The target is the copper chaperone PCu(A)C from unclassified Nitrosomonadales.

Target sequence: MKINYWIIFLIGVTVSATSSALDLNVDSPTIKAPRPGQNISAGFVKLISTKDLLIDSIESENISKIEVHTMKMEKSTNGETIMRMRKIEKPLLKANKAFILQPGADHLMFFGIQNTLSKGEKIKVTFNFLEKAQIVSKDIIFEVR

Starting minibinder sequence: MTDDEILAQVRSILRSLFEDVAQYGGDPLQVADAILAAMFGDDEPRDEFRRLLLRSLLAVIDRIESEPNPRPENVPRYIAEGVDRVAAEVRAAQ

The two are predicted to dock like this:
Amino acid sequence: MKINYWIIFLIGVTVSATSSALDLNVDSPTIKAPRPGQNISAGFVKLISTKDLLIDSIESENISKIEVHTMKMEKSTNGETIMRMRKIEKPLLKANKAFILQPGADHLMFFGIQNTLSKGEKIKVTFNFLEKAQIVSKDIIFEVR
Amino acid sequence: MTDDEILAQVRSILRSLFEDVAQYGGDPLQVADAILAAMFGDDEPRDEFRRLLLRSLLAVIDRIESEPNPRPENVPRYIAEGVDRVAAEVRAAQ
């Protein structure tokens, strides 16, 4: 006995339509053009998600490594004020709170930039988020400034 | 900003720079410019600020390279000495 292929097709389409998109507000994604002969630079963006997310990894073609760093002014053991930059492992985006990467604070570091980046150029940067142990990726277009 | 205020910030930046070079490697001049990008973004620091930072970085490198037995725990002292040398040079030129 043959099953109606129309019913099987409708069931298959319904299942495929359950894929959810990440609801992410992205504001002012930028990377500073490296100085001539240099392959390291900083970048900035503001992100707002409706869900708690961890940043699992960040990647872009022709860039070896992208990290989120913190920048804080701290007292040393000698009482001297120092600026300290540290990688943040698995940065947390809290639901409906701004996650701000900006000059003089938390920011992106781009290492091993293999191509010349000119002001006004656009590059694709892929953010791989963890939402409850599931990877959800978002491509963000960064402007070179 | 006064030169003293600039050189105080330069000292702080150099502390961070040498930690980053120790952790990640790389060319100190390249790391210095990446830190400036992280601090200022599109707002380039005044030419004199960047000039004093790079001058102080070179003074600290020279101090470290002239040290017969350089030790990581003494890097804060090498930085202070390099920056103080630049401060003295700036005052003598005024």

Nothing here is measured in a lab: the structures and the effect of every change are computed predictions.

## Variant 1: S12M, E19N, Q30E

In the starting binder, our first parent, Ser12 rests against target Ile82 and hydrogen-bonds to the target's Met83 backbone. Binder Glu19 forms a salt bridge with target Arg84, and binder Gln30 sits against target Gln38 and Ile40, hydrogen-bonding to the target's Asn39 and Ile40.

Applied together, S12M, E19N and Q30E are predicted to be detrimental to binding, so the parent stays. Met12 moves to target Met73 and Thr81, Asn19 has no steady partner, and Glu30 keeps only target Gln38. The lost hydrogen bonds are a likely cost.

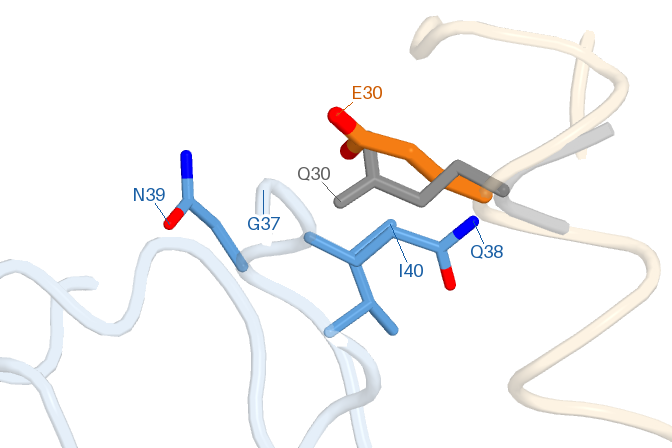
Q30E beside target Gln38, Asn39 and Ile40, with the old side chain in gray, the new one in orange and target residues in blue. Only one of the repeated predictions is pictured each time, with dashes for its possible hydrogen bonds; the discussion ignores those that don't recur across predictions.

## Variant 2: E19A, G26D, S66R

Binder Glu19 pairs with target Arg84, while Gly26 in a binder loop and Ser66 in helix 3 make no steady target contact. The predicted consequence of these substitutions is that binding improves greatly, and this becomes the parent.

None of the new residues steadily touches the target. Elsewhere, binder Ser16 now meets target Arg84 and binder Gln23 hydrogen-bonds to target Lys65. The Glu19 salt bridge looks dispensable, but the contacts don't explain so large a gain.

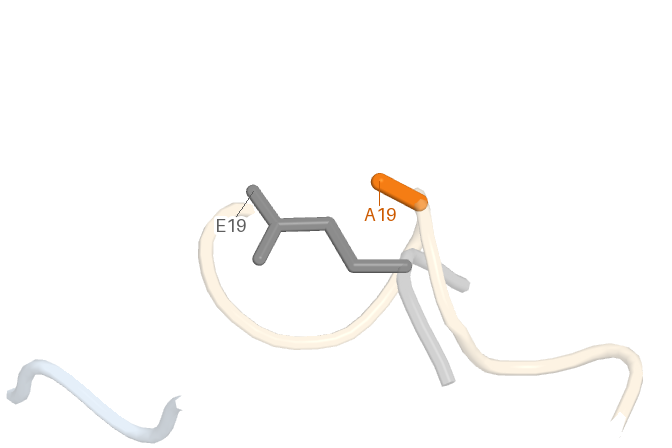
E19A, with the old binder laid onto the new pose and no target residue close enough to draw.

## Variant 3: Q9E, L29M

Gln9 in binder helix 1 grazes target Met73, and Leu29 in helix 2 grazes target Gln38. With Q9E and L29M in place, predicted binding falls, and both are dropped.

Met29 keeps the light touch, Glu9 loses it, and binder Ser12 no longer lies against target Ile82 and Met83. Helix 1 may be seated less well, though neither substitution is tested alone.

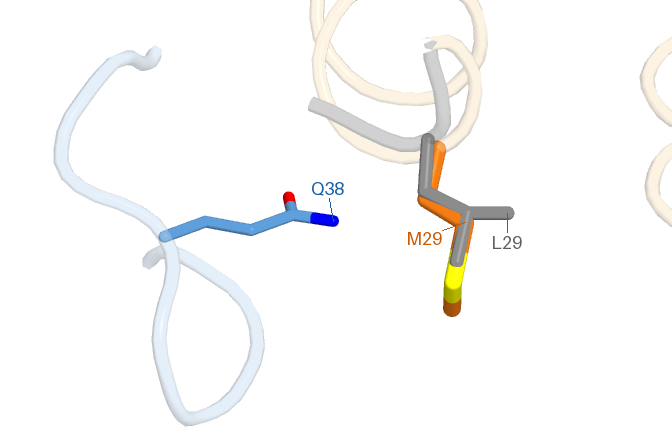
L29M beside target Gln38.

## Variant 4: I35K

Ile35 in binder helix 2 only brushes target Met71. The computed verdict on I35K is an impaired binder, so isoleucine stays.

Lys35 reaches target Met85 and hydrogen-bonds to the target's Met83 backbone, but binder Ser12 and Ile13 lose their packing against that Met83. A charge among these methionines probably costs more than the new bond repays.

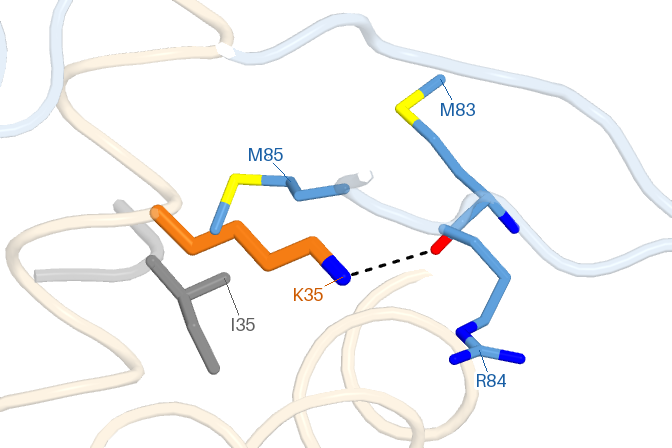
I35K with target Met83, Arg84 and Met85.

## Variant 5: Y24T, Q30H, A37E

Binder Tyr24 lies against target Ile40 and Phe111, Gln30 engages the target's Gln38 to Ile40 stretch, and Ala37 touches target Lys32. With all three substitutions installed, the binder is expected to prove far inferior, and the parent is kept.

His30 and Glu37 preserve the old contacts, whereas Thr24 merely skims target Lys65 and neighboring binder Gln23 lets go of target Lys65 and Phe111. Losing the aromatic ring is the likeliest cause, though it isn't isolated.

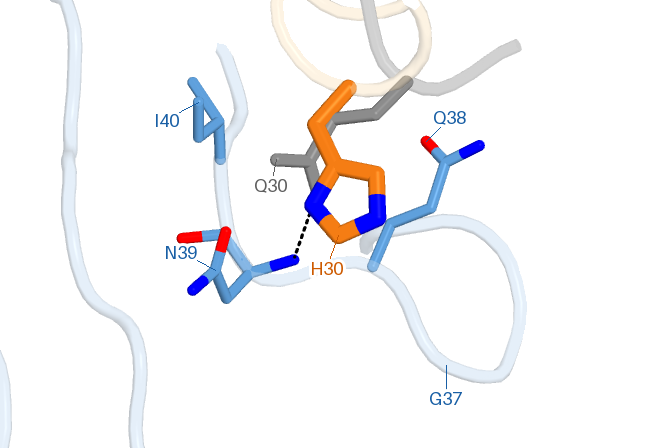
Q30H with target Gln38, Asn39 and Ile40.

## Variant 6: F40P, G41L, D42G

In the binder loop after helix 2, Phe40 grazes target Pro103, the Gly41 backbone hydrogen-bonds to target Lys32, and Asp42 forms a salt bridge with target Arg145. This set of substitutions is predicted to be strongly detrimental to binding and is discarded.

Pro40 settles against target Pro103, but both polar links vanish and the pose shifts. Adding a proline and relocating a glycine plausibly reshapes the loop.

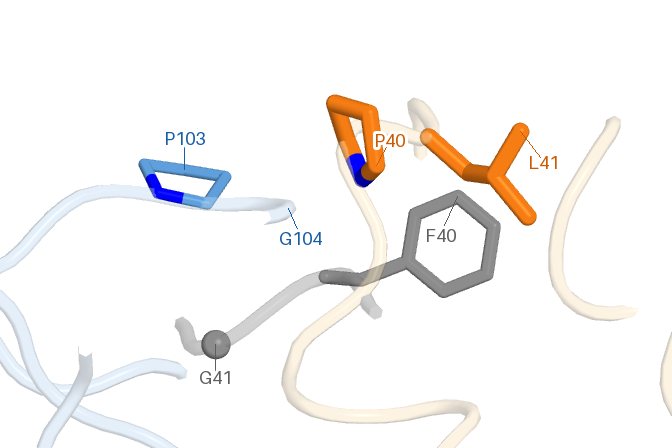
G41L and F40P near target Pro103 and Gly104, with the old binder laid onto the new pose.

## Variant 7: L17N, A38L

Binder Leu17 lightly touches target Met85. Binder Ala38 sits against target His107 and shares a backbone hydrogen bond with target Gly104. Under L17N and A38L, modelled binding worsens sharply, so the parent stands.

The variant can't be placed reliably on the target, leaving no contacts to read. Asparagine may suit the methionine surface poorly, or leucine may be too bulky at position 38.

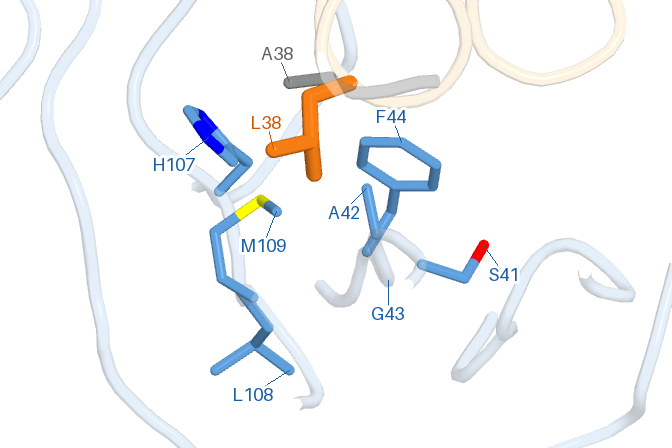
A38L near target Ala42, Phe44, His107 and Met109, with the variant laid onto the earlier design's pose.

## Variant 8: S16R, D33E, A38S

Binder Ser16 contacts target Arg84 and Met85, bonding to the latter's backbone. Asp33 has a salt bridge to target Arg35 and a hydrogen bond to target Gln38, and Ala38 meets target Gly104 and His107. With these substitutions in place, predicted binding falls steeply, and none is kept.

Arg16 shifts to target Met73 and Met83, Glu33 holds target Arg35 but loses Gln38, and Ser38 adds a hydrogen bond to target His107. Binder Ser12 and Ile13 lose packing against target Met83, suggesting that arginine crowds helix 1.

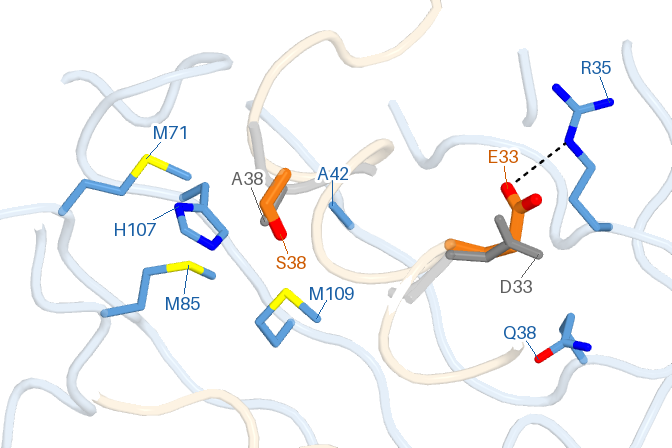
A38S and D33E with target Arg35, Gln38, His107 and Met109.

## Variant 9: S12T

Binder Ser12 nestles against target Ile82 and Met83 and bonds to the latter's backbone. The predicted verdict for S12T is an impaired binder, so serine stays.

Thr12 touches target Met73 instead, and its backbone hydrogen bond is gone. Since threonine retains the hydroxyl, the extra methyl group probably doesn't fit this close approach.

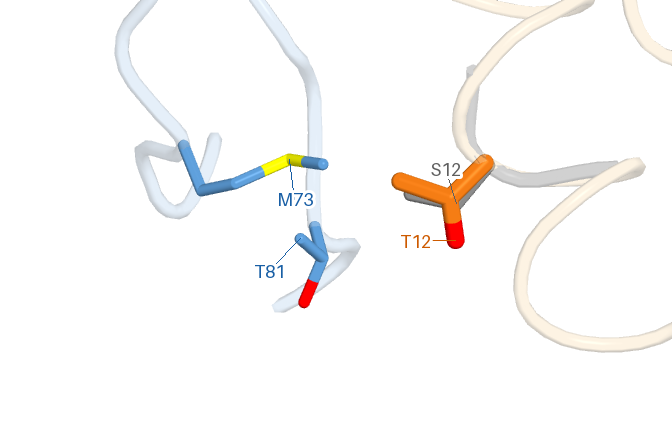
S12T near target Met73 and Thr81, with the old binder laid onto the new pose.

## Variant 10: G41D

Binder Gly41 hydrogen-bonds through its backbone to target Lys32. With G41D installed, the design is expected to be a superior binder, and it becomes the parent.

Asp41 lies against target Pro103. Helix 1 also adjusts, with binder Gln9 meeting target Thr81, and binder Ser12 trading target Ile82 and Met83 for Glu80 and the Thr81 backbone. Aspartate may stiffen the loop or complement the nearby lysine, although it forms no salt bridge.

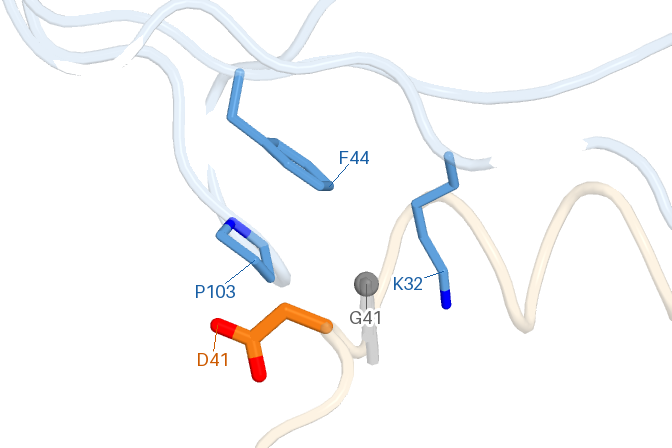
G41D with target Lys32, Phe44 and Pro103.

## Variant 11: G25T, D43E

Neither Gly25 nor Asp43, both in binder loops, has a steady target contact. The computed consequence of G25T and D43E is that binding improves, and both carry forward into the new parent.

Thr25 now leans on target Ile40, and binder Gln30 regains its hydrogen bond to that residue's backbone. Glu43 stays out of contact, so threonine covering a hydrophobic side chain is the more plausible contributor, though the pair is never separated.

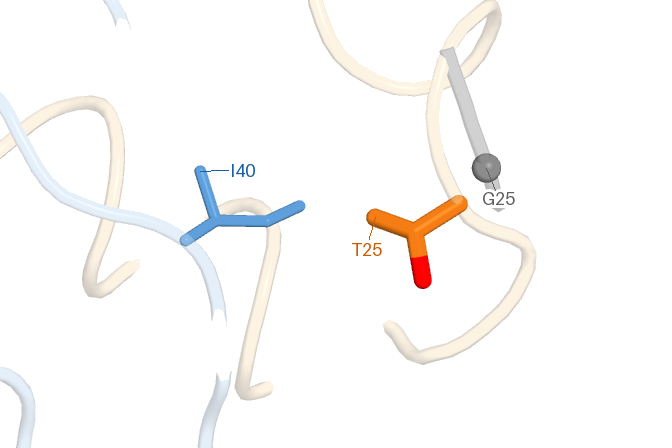
G25T beside target Ile40.

## Variant 12: D20S, Y24F, D33L

Binder Asp20 pairs with target Arg84 and bonds to the target's Met85 backbone. Tyr24 rests on target His69 and Phe111, and Asp33 holds target Arg35 and Gln38. With all three substitutions in place, modelled binding falls, so the parent remains.

Phe24 keeps the ring contacts and adds target Lys87. Ser20 and Leu33 stay beside their partners, but both salt bridges go, along with the hydrogen bond to target Gln38. Leaving the arginines without these acids probably explains the drop.

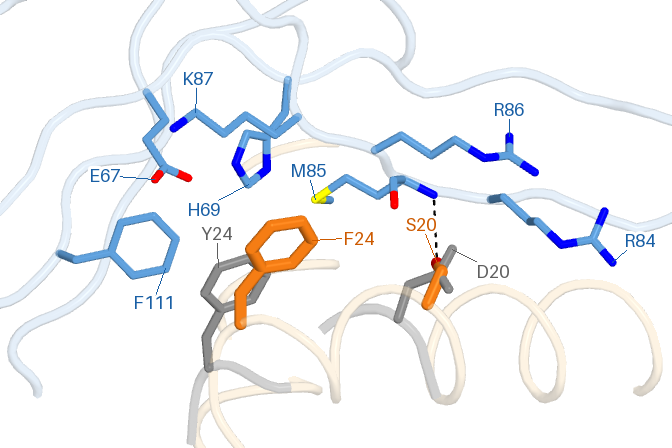
Y24F and D20S with target His69, Arg84, Met85, Lys87 and Phe111.

## Variant 13: A37H

Binder Ala37 just skims target Lys32, Ser41, Ala42 and Phe44. Applied to this parent, A37H is predicted to be neutral for binding and isn't adopted.

His37 leans on target Lys32, which gains a salt bridge with binder Asp42 and loses its hydrogen bond to the binder's Phe40 backbone. These changes may roughly cancel.

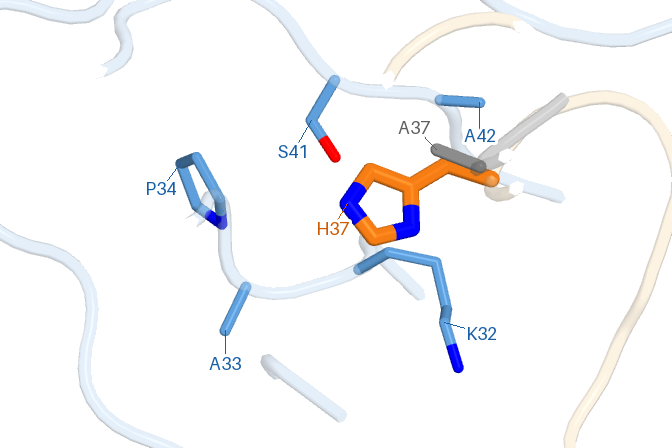
A37H with target Lys32, Ser41 and Ala42.

## Variant 14: A80R

Ala80 in binder helix 4 has no steady contact with the target. Under A80R, predicted binding holds, and the parent is unchanged. Arg80 finds no partner either, as you might expect away from the interface.

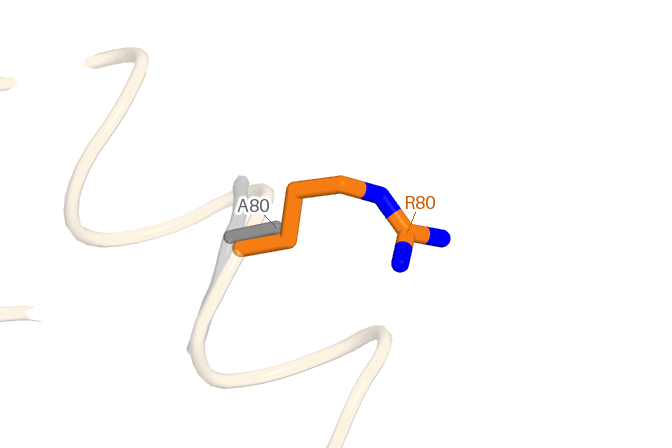
A80R, with no target residue near enough to draw.

## Variant 15: A34G

Ala34 in binder helix 2 lightly touches target Ile40 and Met109. With A34G in place, computed binding stays about level, and alanine is retained.

Gly34 makes the same faint contacts. Binder Tyr24 gains a hydrogen bond to target His69, while binder Gln30 loses one to target Ile40. The methyl group seems to add little to the interface.

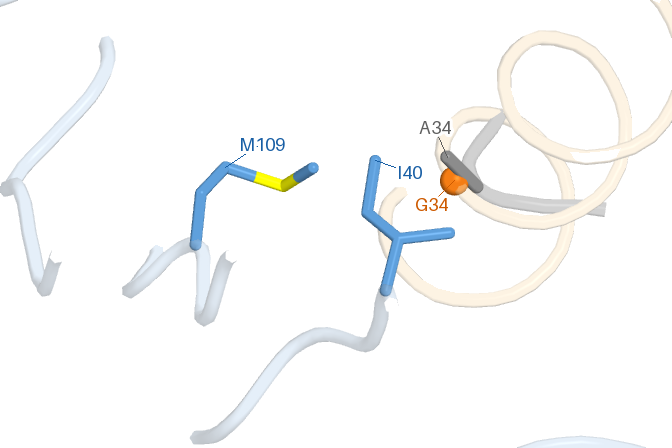
A34G with target Ile40 and Met109.

## Variant 16: D33E, A38V

Binder Asp33 bonds to target Arg35 and Gln38, while Ala38 meets target Gly104 and His107. The modelled verdict on D33E with A38V is an equivalent binder, so the parent stays.

Glu33 keeps the salt bridge but not the hydrogen bond to target Gln38. Val38 keeps alanine's contacts and adds target Ala42, Met71 and Met109. Both may be tolerated, or a gain may offset a loss. This hints that D33E was not the main problem in variant 8, although the parent differs.

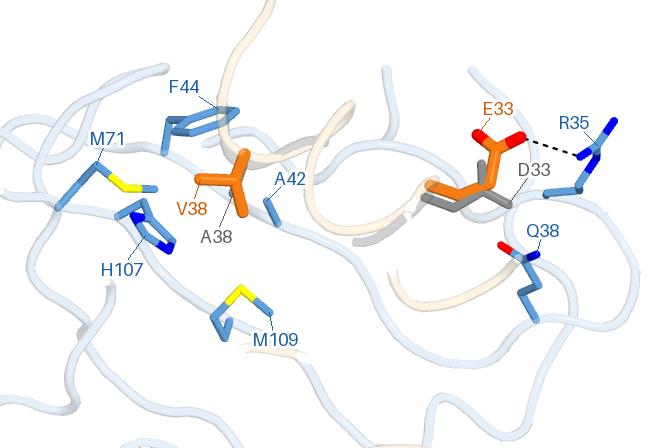
A38V and D33E with target Arg35, Gln38, Ala42, Met71, His107 and Met109.

## Variant 17: S12M, Y24F, L29E

Binder Ser12 touches target Glu80 and bonds to the target's Thr81 backbone. Tyr24 lies on target His69 and Phe111, and Leu29 brushes target Gln38. With these substitutions installed, the binder is predicted to be far inferior, and they are dropped.

Phe24 preserves the ring contacts and Glu29 hydrogen-bonds to target Gln38. Met12, however, has no steady partner, and binder Gln9 and Ile13 come away from target Thr81. As in variants 1 and 9, a larger residue at position 12 appears to unseat helix 1.

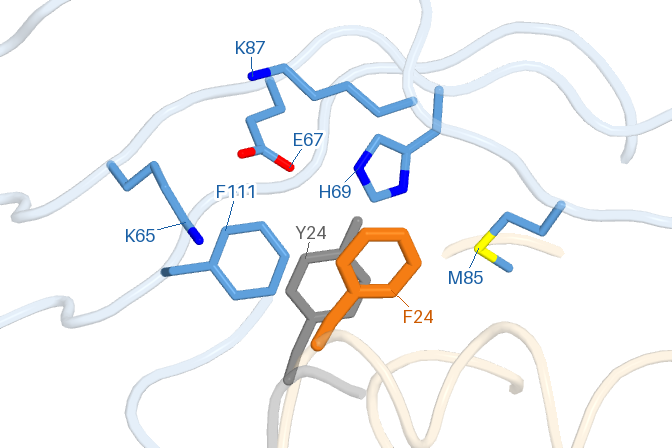
Y24F with target His69, Phe111 and their neighbors.

## Variant 18: S16R, D20E

Binder Ser16 sits against target Ile82 and bonds to the target's Met83 backbone, while Asp20 engages target Arg84 and Met85. With S16R and D20E in place, predicted binding falls, and the parent is kept.

Glu20 retains its contacts and adds a salt bridge to target Arg86. Arg16 loses the backbone bond, though, and binder Ser12 loses its own to target Thr81. Arginine's bulk is the likely problem, as in variant 8, but it is never tested alone.

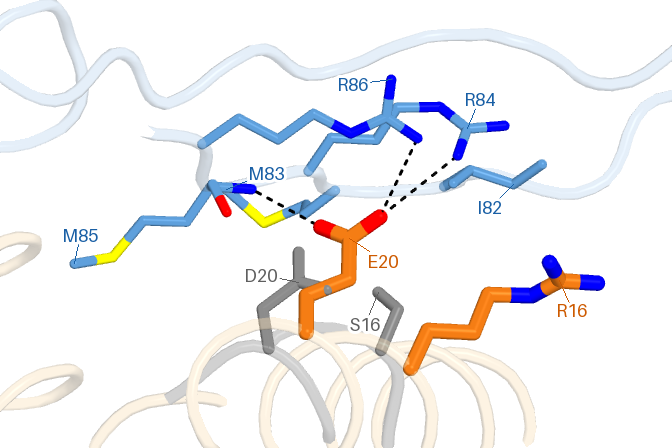
D20E and S16R along target Ile82 to Arg86.

## The resulting design and what the target wants

The best design overall is variant 11, which carries E19A, G25T, G26D, G41D, D43E and S66R and is predicted to bind far better than the start, with a confidently modelled interface.

Final sequence: MTDDEILAQVRSILRSLFADVAQYTDDPLQVADAILAAMFDDEEPRDEFRRLLLRSLLAVIDRIEREPNPRPENVPRYIAEGVDRVAAEVRAAQ

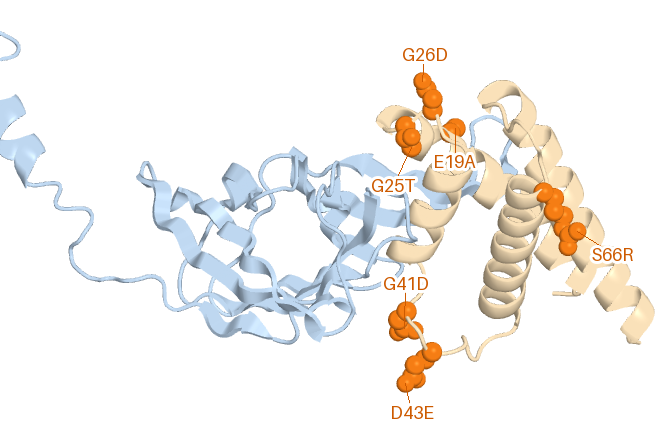
The whole final complex, with the target in pale blue, the binder in pale orange and side chains that differ from the start as orange spheres.

The predictions favor a binder whose helix 1 lies close along the target strand from Glu80 to Met85. That means small serines at 12 and 16 to hydrogen-bond to its backbone, and hydrophobic Ile13, Leu17 and Val21, joined by Met39 from helix 2, to cover the target's methionines. They also favor acids at 20 and 33 facing target Arg84 and Arg35, an aromatic ring at 24 over target His69 and Phe111, and glutamine at 30 bonding to target Asn39 and Ile40. Alanine or valine appears to suit position 38 beside target His107. In the binder's loops, Asp41 is favored, and probably Thr25 too.

The predictions argue against larger side chains at 12 and lysine at 35. From combined substitutions, and so less certainly, they also disfavor arginine at 16, losing the ring at 24, removing the acids at 20 and 33, pairing Asn17 with Leu38, and rebuilding positions 40 to 42 at once.